Student: The target is a helix-turn-helix domain-containing protein: MSKQDLLSLEQDLRLSSQKGIQGSTLPFFENQLFSYKEAARYLSISEVYLRRLKRQGKIPFVRMGRRGVRFRLSSLDSWVEEREVK

The starting binder is a nanobody, numbered sequentially along its chain: QVQLQESGGGLVQAGGSLRLSCAASGNLGSLNIMGWYRQAPGKEREFVASILTDDNTEYADSVKGRFTISRDNAKNTVYLQMNSLKPEDTAVYYCAVLNLSPGYPGGRYGYWGQGTQVTVSS

Predicted complex (target, then binder):
């Protein structure tokens, strides 16, 4: 395994542990649910833009009862990752 | 860097209560989750509770209704009120903080405290 492979693996493990992959060694917050305000702050976008994304069906969310909307941290991470231009 | 200092552990009879505290120093970022894990001898470290805001907390099923997490943002301190303690709650309890500040993808960093022993006798 080259140095480049080891560094890449280290980055993947760090990302994986922060995205809520199951495991005893992973960060404990994988299932954390965020409000609009918290999610917008996490994504570094305006709350207005986040509400538009949700309205347009362009971002994953969790329905909480009849009116509640929450955003799961791991789903936001996956959403960001899918939008990365490579 | 961030340093975490736990306190409040000890020996208690089953049915009793303890309150754990964890003071964080250094830069936690503007968005962070604080929480608690525990590890009993011979077992993997397991999640106990986490808090982002007063209205955004999570608990492991095994502690719901008995444990309450809270935080004081002015002091950068997280608390775990443990009531109705059982022998199976015996473990080293670790404070943890996850900095969620935006910017670097995958740049979130978790910090662990040194741990505090909680022993519940039957």
């Amino acid at each position: 395994m080259s140095k480049q492979d080891l560094l890449s693996l280290e980055q993947d493990l760090r990302l994986s542990s922060q995205k809520g992959i199951q495991g005893s060694t992973l960060p404990f917050f994988e299932n954390q649910l965020f409000s609009y305000k918290e999610a917008a702050r996490y994504l570094s976008i305006s709350e207005v833009y986040l509400r538009r994304l949700k309205r347009q069906g362009k971002i994953p969310f969790v329905r909480m009862g009849r009116r509640g909307v929450r955003f799961r941290l791991s789903s936001l991470d996956s959403w960001v990752e899918e939008r990365e231009v490579k | 860097q961030v340093q975490l200092q736990e306190s409040g552990g000890g020996l208690v009879q089953a049915g009793g209560s303890l309150r754990l505290s964890c003071a964080a120093s250094g830069n936690l970022g503007s968005l962070n989750i604080m929480g608690w894990y525990r590890q009993a001898p011979g077992k993997e470290r397991e999640f106990v509770a986490s808090i982002l805001t007063d209205d955004n907390t999570e608990y492991a099923d095994s502690v719901k209704g008995r444990f309450t997490i809270s935080r004081d943002n002015a002091k950068n301190t997280v608390y775990l009120q443990m009531n109705s303690l059982k022998p199976e709650d015996t473990a080293v309890y670790y404070c943890a903080v996850l900095n969620l500040s935006p910017g670097y993808p995958g740049g979130r960093y978790g910090y662990w405290g040194q741990g505090t022993q909680v022993t519940v006798s039957s």

Where do they meet?

Tutor: The site combines a target loop carrying F28, F29, Q32 and F34 with helical residues including E38, R41, Y42 and D77. All structures and outcomes here are computed, not measured.

Student: In a word or two, what is the predicted binding consequence of E58N/L98A?

Tutor: Improvement. In CDR3, the smaller A98 keeps target F29 and adds F28, while CDR2 position 58 still only grazes the target. The binder shifts, bringing its A96 against F29, perhaps because the ring has more room. Neither substitution is isolated, and both carry forward.

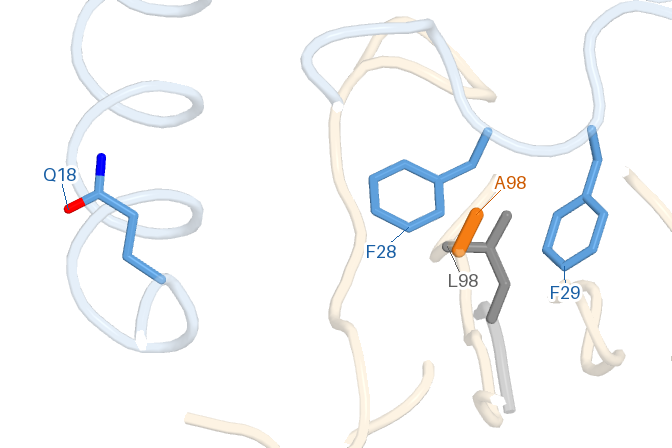
L98A beside target F28 and F29, with the old side chain gray, the new one orange and target residues blue. The close-ups each come from a single predicted structure, whose polar contacts are dashed; the text follows the consensus of the predictions, so the two can differ.

Student: In the model, does N56I/Y109N tighten or loosen the complex?

Tutor: It tightens it, so both stay. In CDR2, N56 hydrogen-bonds to target E38 and the L33 backbone; I56 instead lies against L33, F34, S35 and R70, a patch that may suit a hydrophobic group. CDR3 position 109 makes no lasting contact either way, though it could contribute.

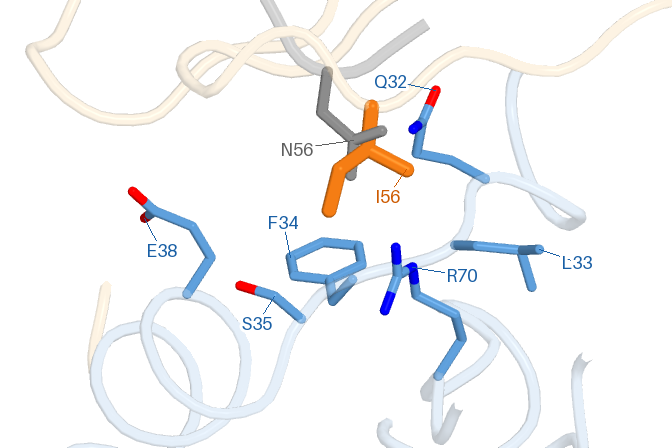
N56I with target Q32, L33, F34, S35, E38 and R70.

Student: Should A96Y/R108E go into affinity maturation?

Tutor: No; predicted binding falls sharply, with no reliable pose. Both are in CDR3. Tyrosine may crowd target F28 and F29, which A96 touches, while glutamate replaces R108's salt bridge to target D77 with possible repulsion.

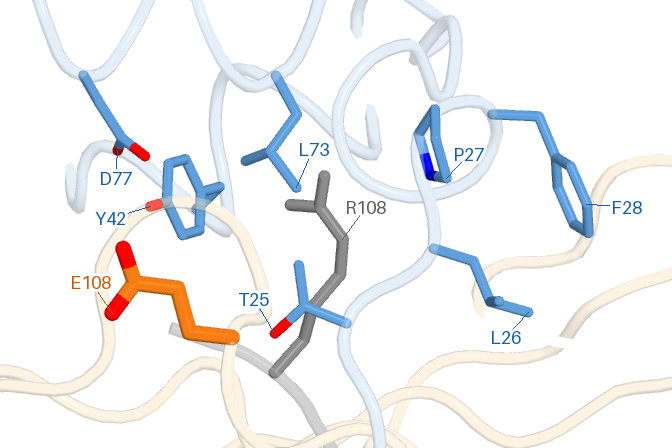
R108E near target F28, Y42, L73 and D77.

Student: Does L31F weaken predicted binding?

Tutor: Yes, greatly. L31 in CDR1 rests on target Y42, but F31 finds no stable partner and the binder repositions. The ring may fit poorly in this setting.

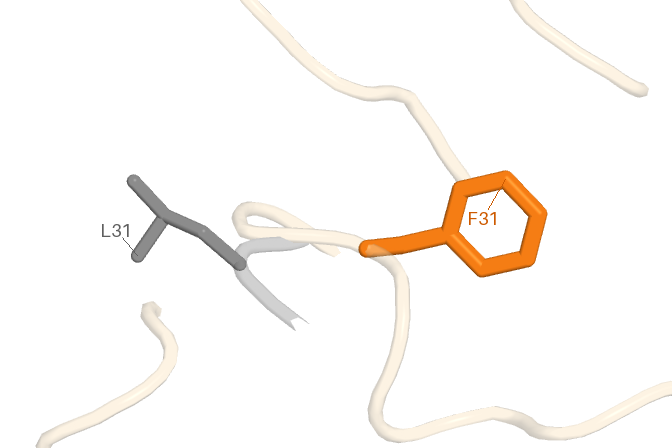
L31F, with the old binder laid onto the new pose and no target residue close enough to draw.

Student: How would you sum up the predicted effect of L52I/I56M?

Tutor: A steep decline. In CDR2, position 52 loses target Q32 and position 56 loses F34; binder D54's hydrogen bond to target S35 also goes. All these side chains are hydrophobic, so shape probably matters.

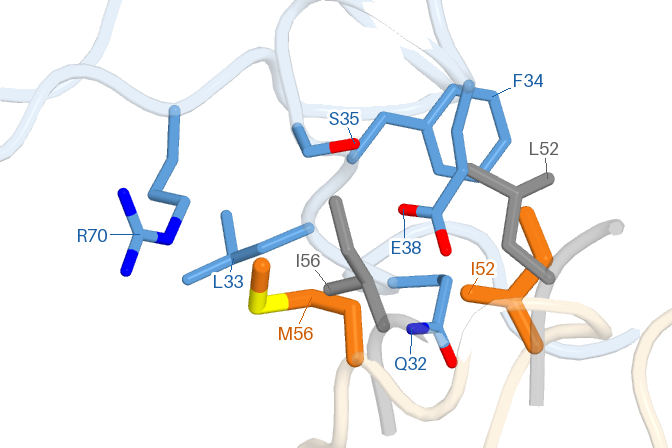
L52I/I56M with target Q32, F34, S35 and E38.

Student: Is the modelled complex tighter or looser with M34G/G110A?

Tutor: Much looser, with no dependable pose. M34 in CDR1 and G110 in CDR3 hardly touch the target, so contacts explain little. Losing methionine's bulk or glycine's flexibility might disturb the nanobody itself.

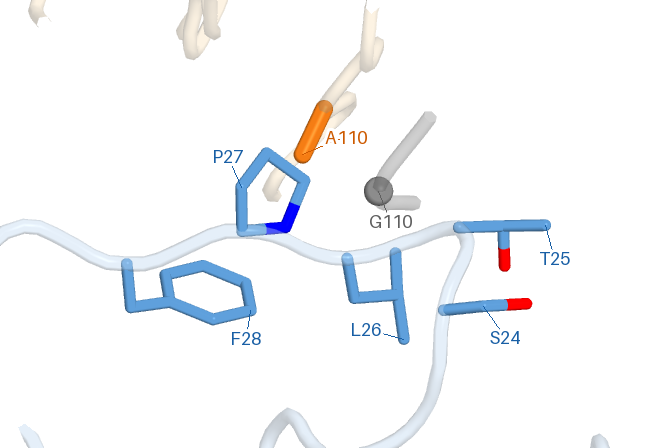
G110A beside target L26, P27 and F28.

Student: Is L52S worth taking forward?

Tutor: Yes; it is predicted to boost binding and becomes the best design so far. Serine gives up leucine's contact with target Q32, keeps F34 and hydrogen-bonds to E38. The backbone at binder T53 and D54 now bonds to E38 too, suggesting that a small polar residue lets CDR2 settle around the carboxylate.

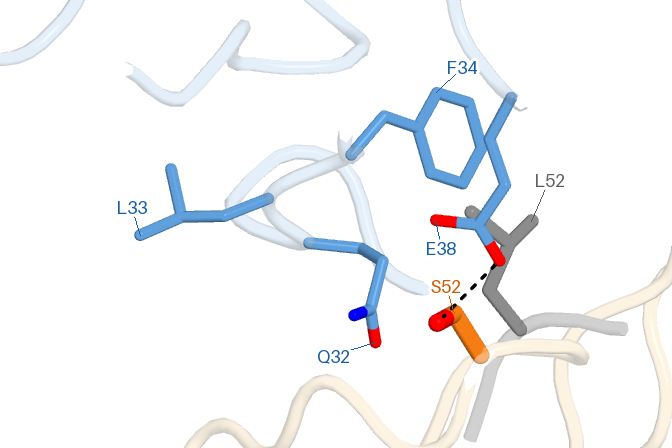
L52S with target Q32, L33, F34 and E38.

Student: Is V97D expected to weaken binding?

Tutor: Yes, severely; no convincing pose emerges. V97, at the base of CDR3, only brushes target F29. Contacts don't explain the loss, though a charge here might unsettle the loop.

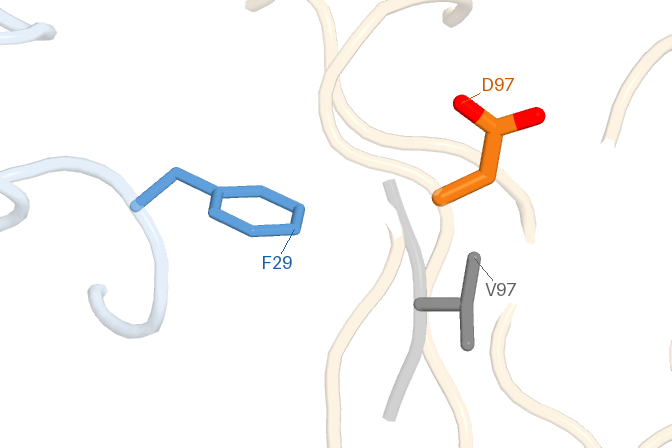
V97D near target F29.

Student: Briefly, what is the prediction for S52Q/A98G?

Tutor: A large decline. The longer Q52 trades target F34 and E38 for L33, and G98 lacks the methyl group that rests on F29. Either loss could drive the accompanying shift in pose.

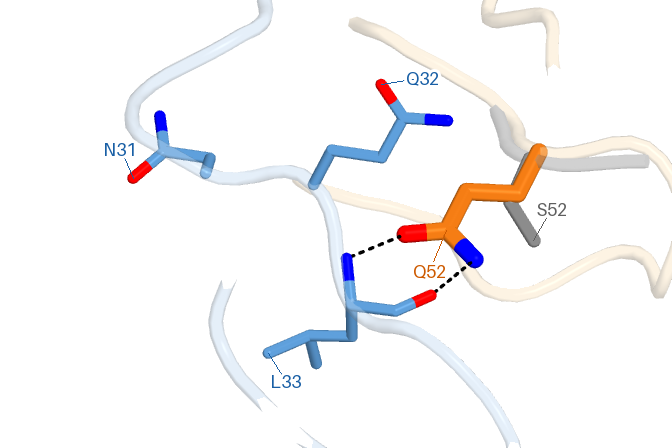
S52Q with target N31, Q32 and L33, the old binder laid onto the new pose.

Student: Does L31F/D54H tighten or loosen the modelled complex?

Tutor: It loosens it. This time F31 keeps target E38 and Y42 and adds R41. In CDR2, H54 replaces a like charge beside E38 with a hydrogen bond, but the bond to target S35 goes, as does binder T53's to E38. Those losses may outweigh the gains.

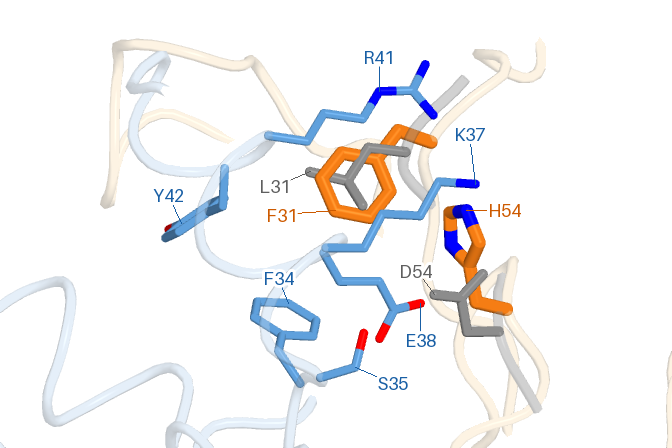
L31F/D54H with target S35, E38, R41 and Y42.

Student: Should S52N/D54A go into the maturation round?

Tutor: No; it seems to undermine predicted binding badly. N52 still bonds to target E38 but leaves F34, and A54 loses aspartate's bonds to S35 and E38. Again, removing the like charge comes with no net benefit.

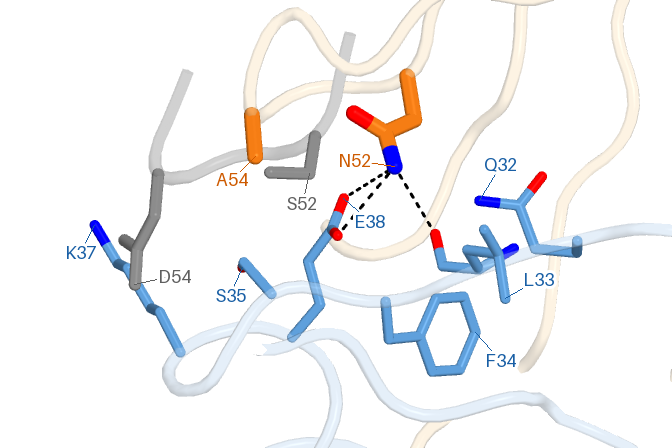
S52N/D54A with target L33, F34, S35 and E38.

Student: Does V97P weaken binding in the model?

Tutor: Yes, drastically, leaving no trustworthy pose. Proline removes a backbone NH and restricts the chain. As with aspartate, a structural cost seems likelier than the loss of valine's faint contact with target F29.

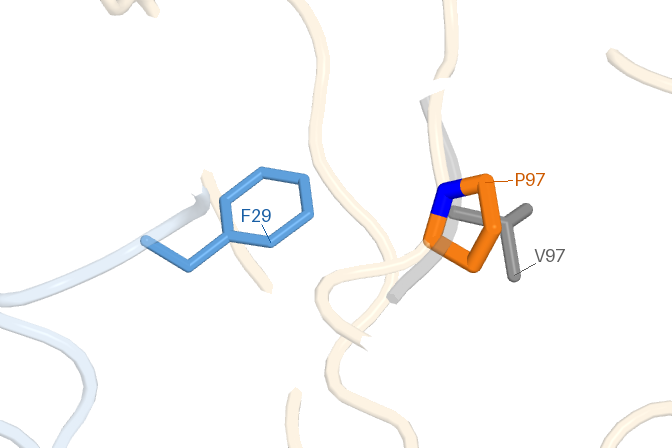
V97P near target F29, the variant laid onto the earlier design's pose.

Student: In short, what is the computed consequence of S52Y/D54L?

Tutor: A major decline, with no credible pose. Tyrosine may be too large for serine's place by target F34 and E38, and leucine's side chain cannot hydrogen-bond to S35.

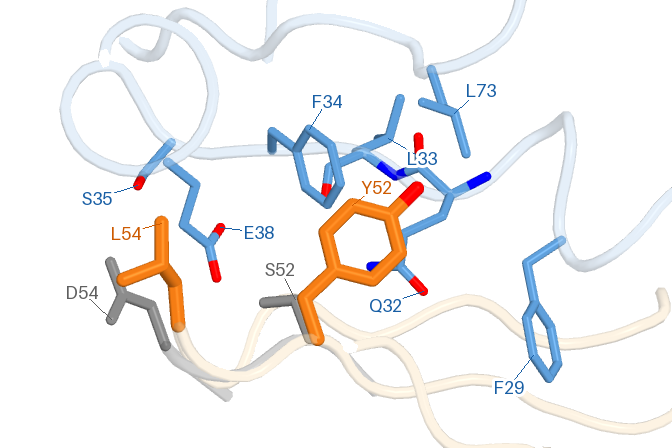
S52Y/D54L near target F34, S35 and E38, the variant laid onto the earlier design's pose.

Student: Does I33L/G103I make the predicted complex tighter or looser?

Tutor: Looser. In CDR1, leucine keeps target F29 and Q32 but loses F34. In CDR3, I103 loses glycine's backbone bonds to target Y42 and S44, perhaps because it cannot adopt the same turn.

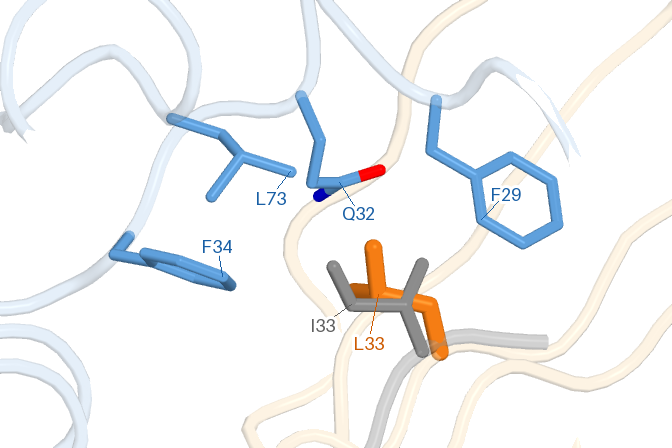
I33L with target F29, Q32, F34 and L73.

Student: Would you carry I33V/P102A forward?

Tutor: Yes; predicted binding improves, making it the best design so far. V33, beta-branched like isoleucine, keeps target F29, Q32 and F34. A102 gives up proline's contact with target R41, which binder S30 and L31 now engage. The backbone bond to target Y42 passes from binder G103 to Y104. CDR3 may relax without proline, but the substitutions' effects cannot be separated.

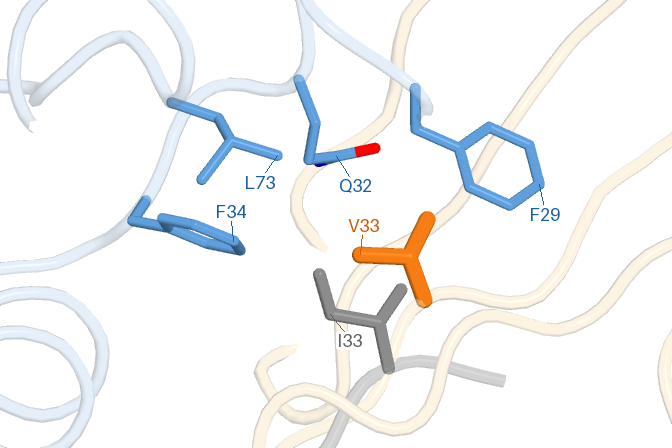
I33V with target F29, Q32, F34 and L73.

Student: Does S52N/I56N weaken predicted binding?

Tutor: Yes, markedly. The asparagines hydrogen-bond to target L33, E38 and R70, but both positions lose F34, and binder T53 and D54 lose their backbone bonds to E38. The new polar contacts apparently cannot compensate.

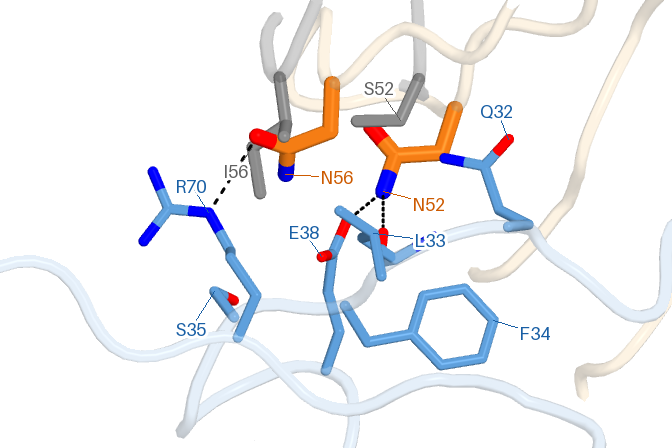
S52N/I56N with target L33, F34, E38 and R70.

Student: What is predicted for N58S/G107L?

Tutor: Decline. In CDR3, L107 presses on target F28, which glycine only skims. However, S58 loses light contacts with target N31 and Q32, and binder S30 loses its bond to R41. The contacts don't reveal which substitution is responsible.

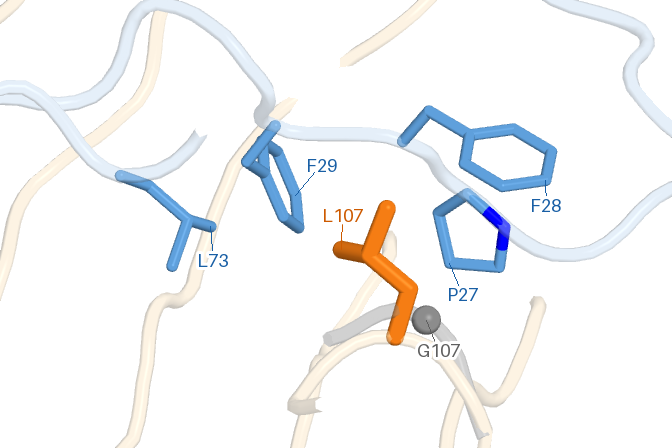
G107L with target P27, F28, F29 and L73, the old binder laid onto the new pose.

Student: Which design is best overall?

Tutor: The one carrying I33V/L52S/N56I/E58N/L98A/P102A/Y109N, predicted to bind far better than the start, with a confidently modelled interface: QVQLQESGGGLVQAGGSLRLSCAASGNLGSLNVMGWYRQAPGKEREFVASISTDDITNYADSVKGRFTISRDNAKNTVYLQMNSLKPEDTAVYYCAVANLSAGYPGGRNGYWGQGTQVTVSS

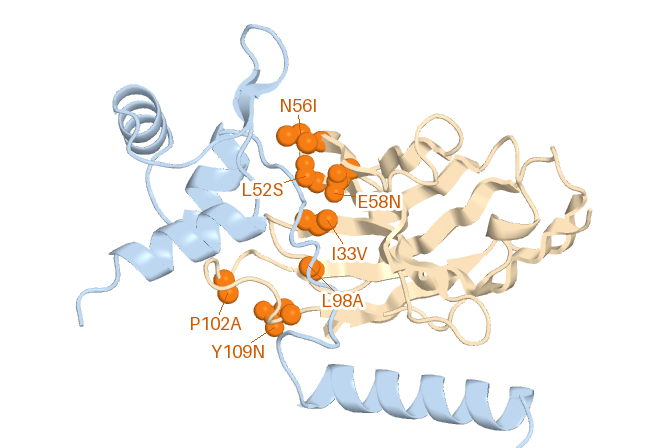
The final complex, with the target pale blue, the binder pale orange and side chains that differ from the start as orange spheres.

Student: What does this target want from a binder?

Tutor: The predictions favor compact hydrophobic side chains around target F29 and F34: binder V33, A96, A98 and I56, supported by framework Y37 and F47. At target E38 and S35, they favor a small hydrogen-bonding serine at binder position 52 and keeping D54 despite its charge. Binder L31, L100 and Y104 cover target Y42, helped by backbone bonds from CDR3.

They disfavor phenylalanine at binder position 31 and aspartate or proline at 97. Bulk at 52, 96, 103 or 107, charge reversal at 108 and the M34G/G110A pair also look unfavorable, though that evidence comes only from combined substitutions.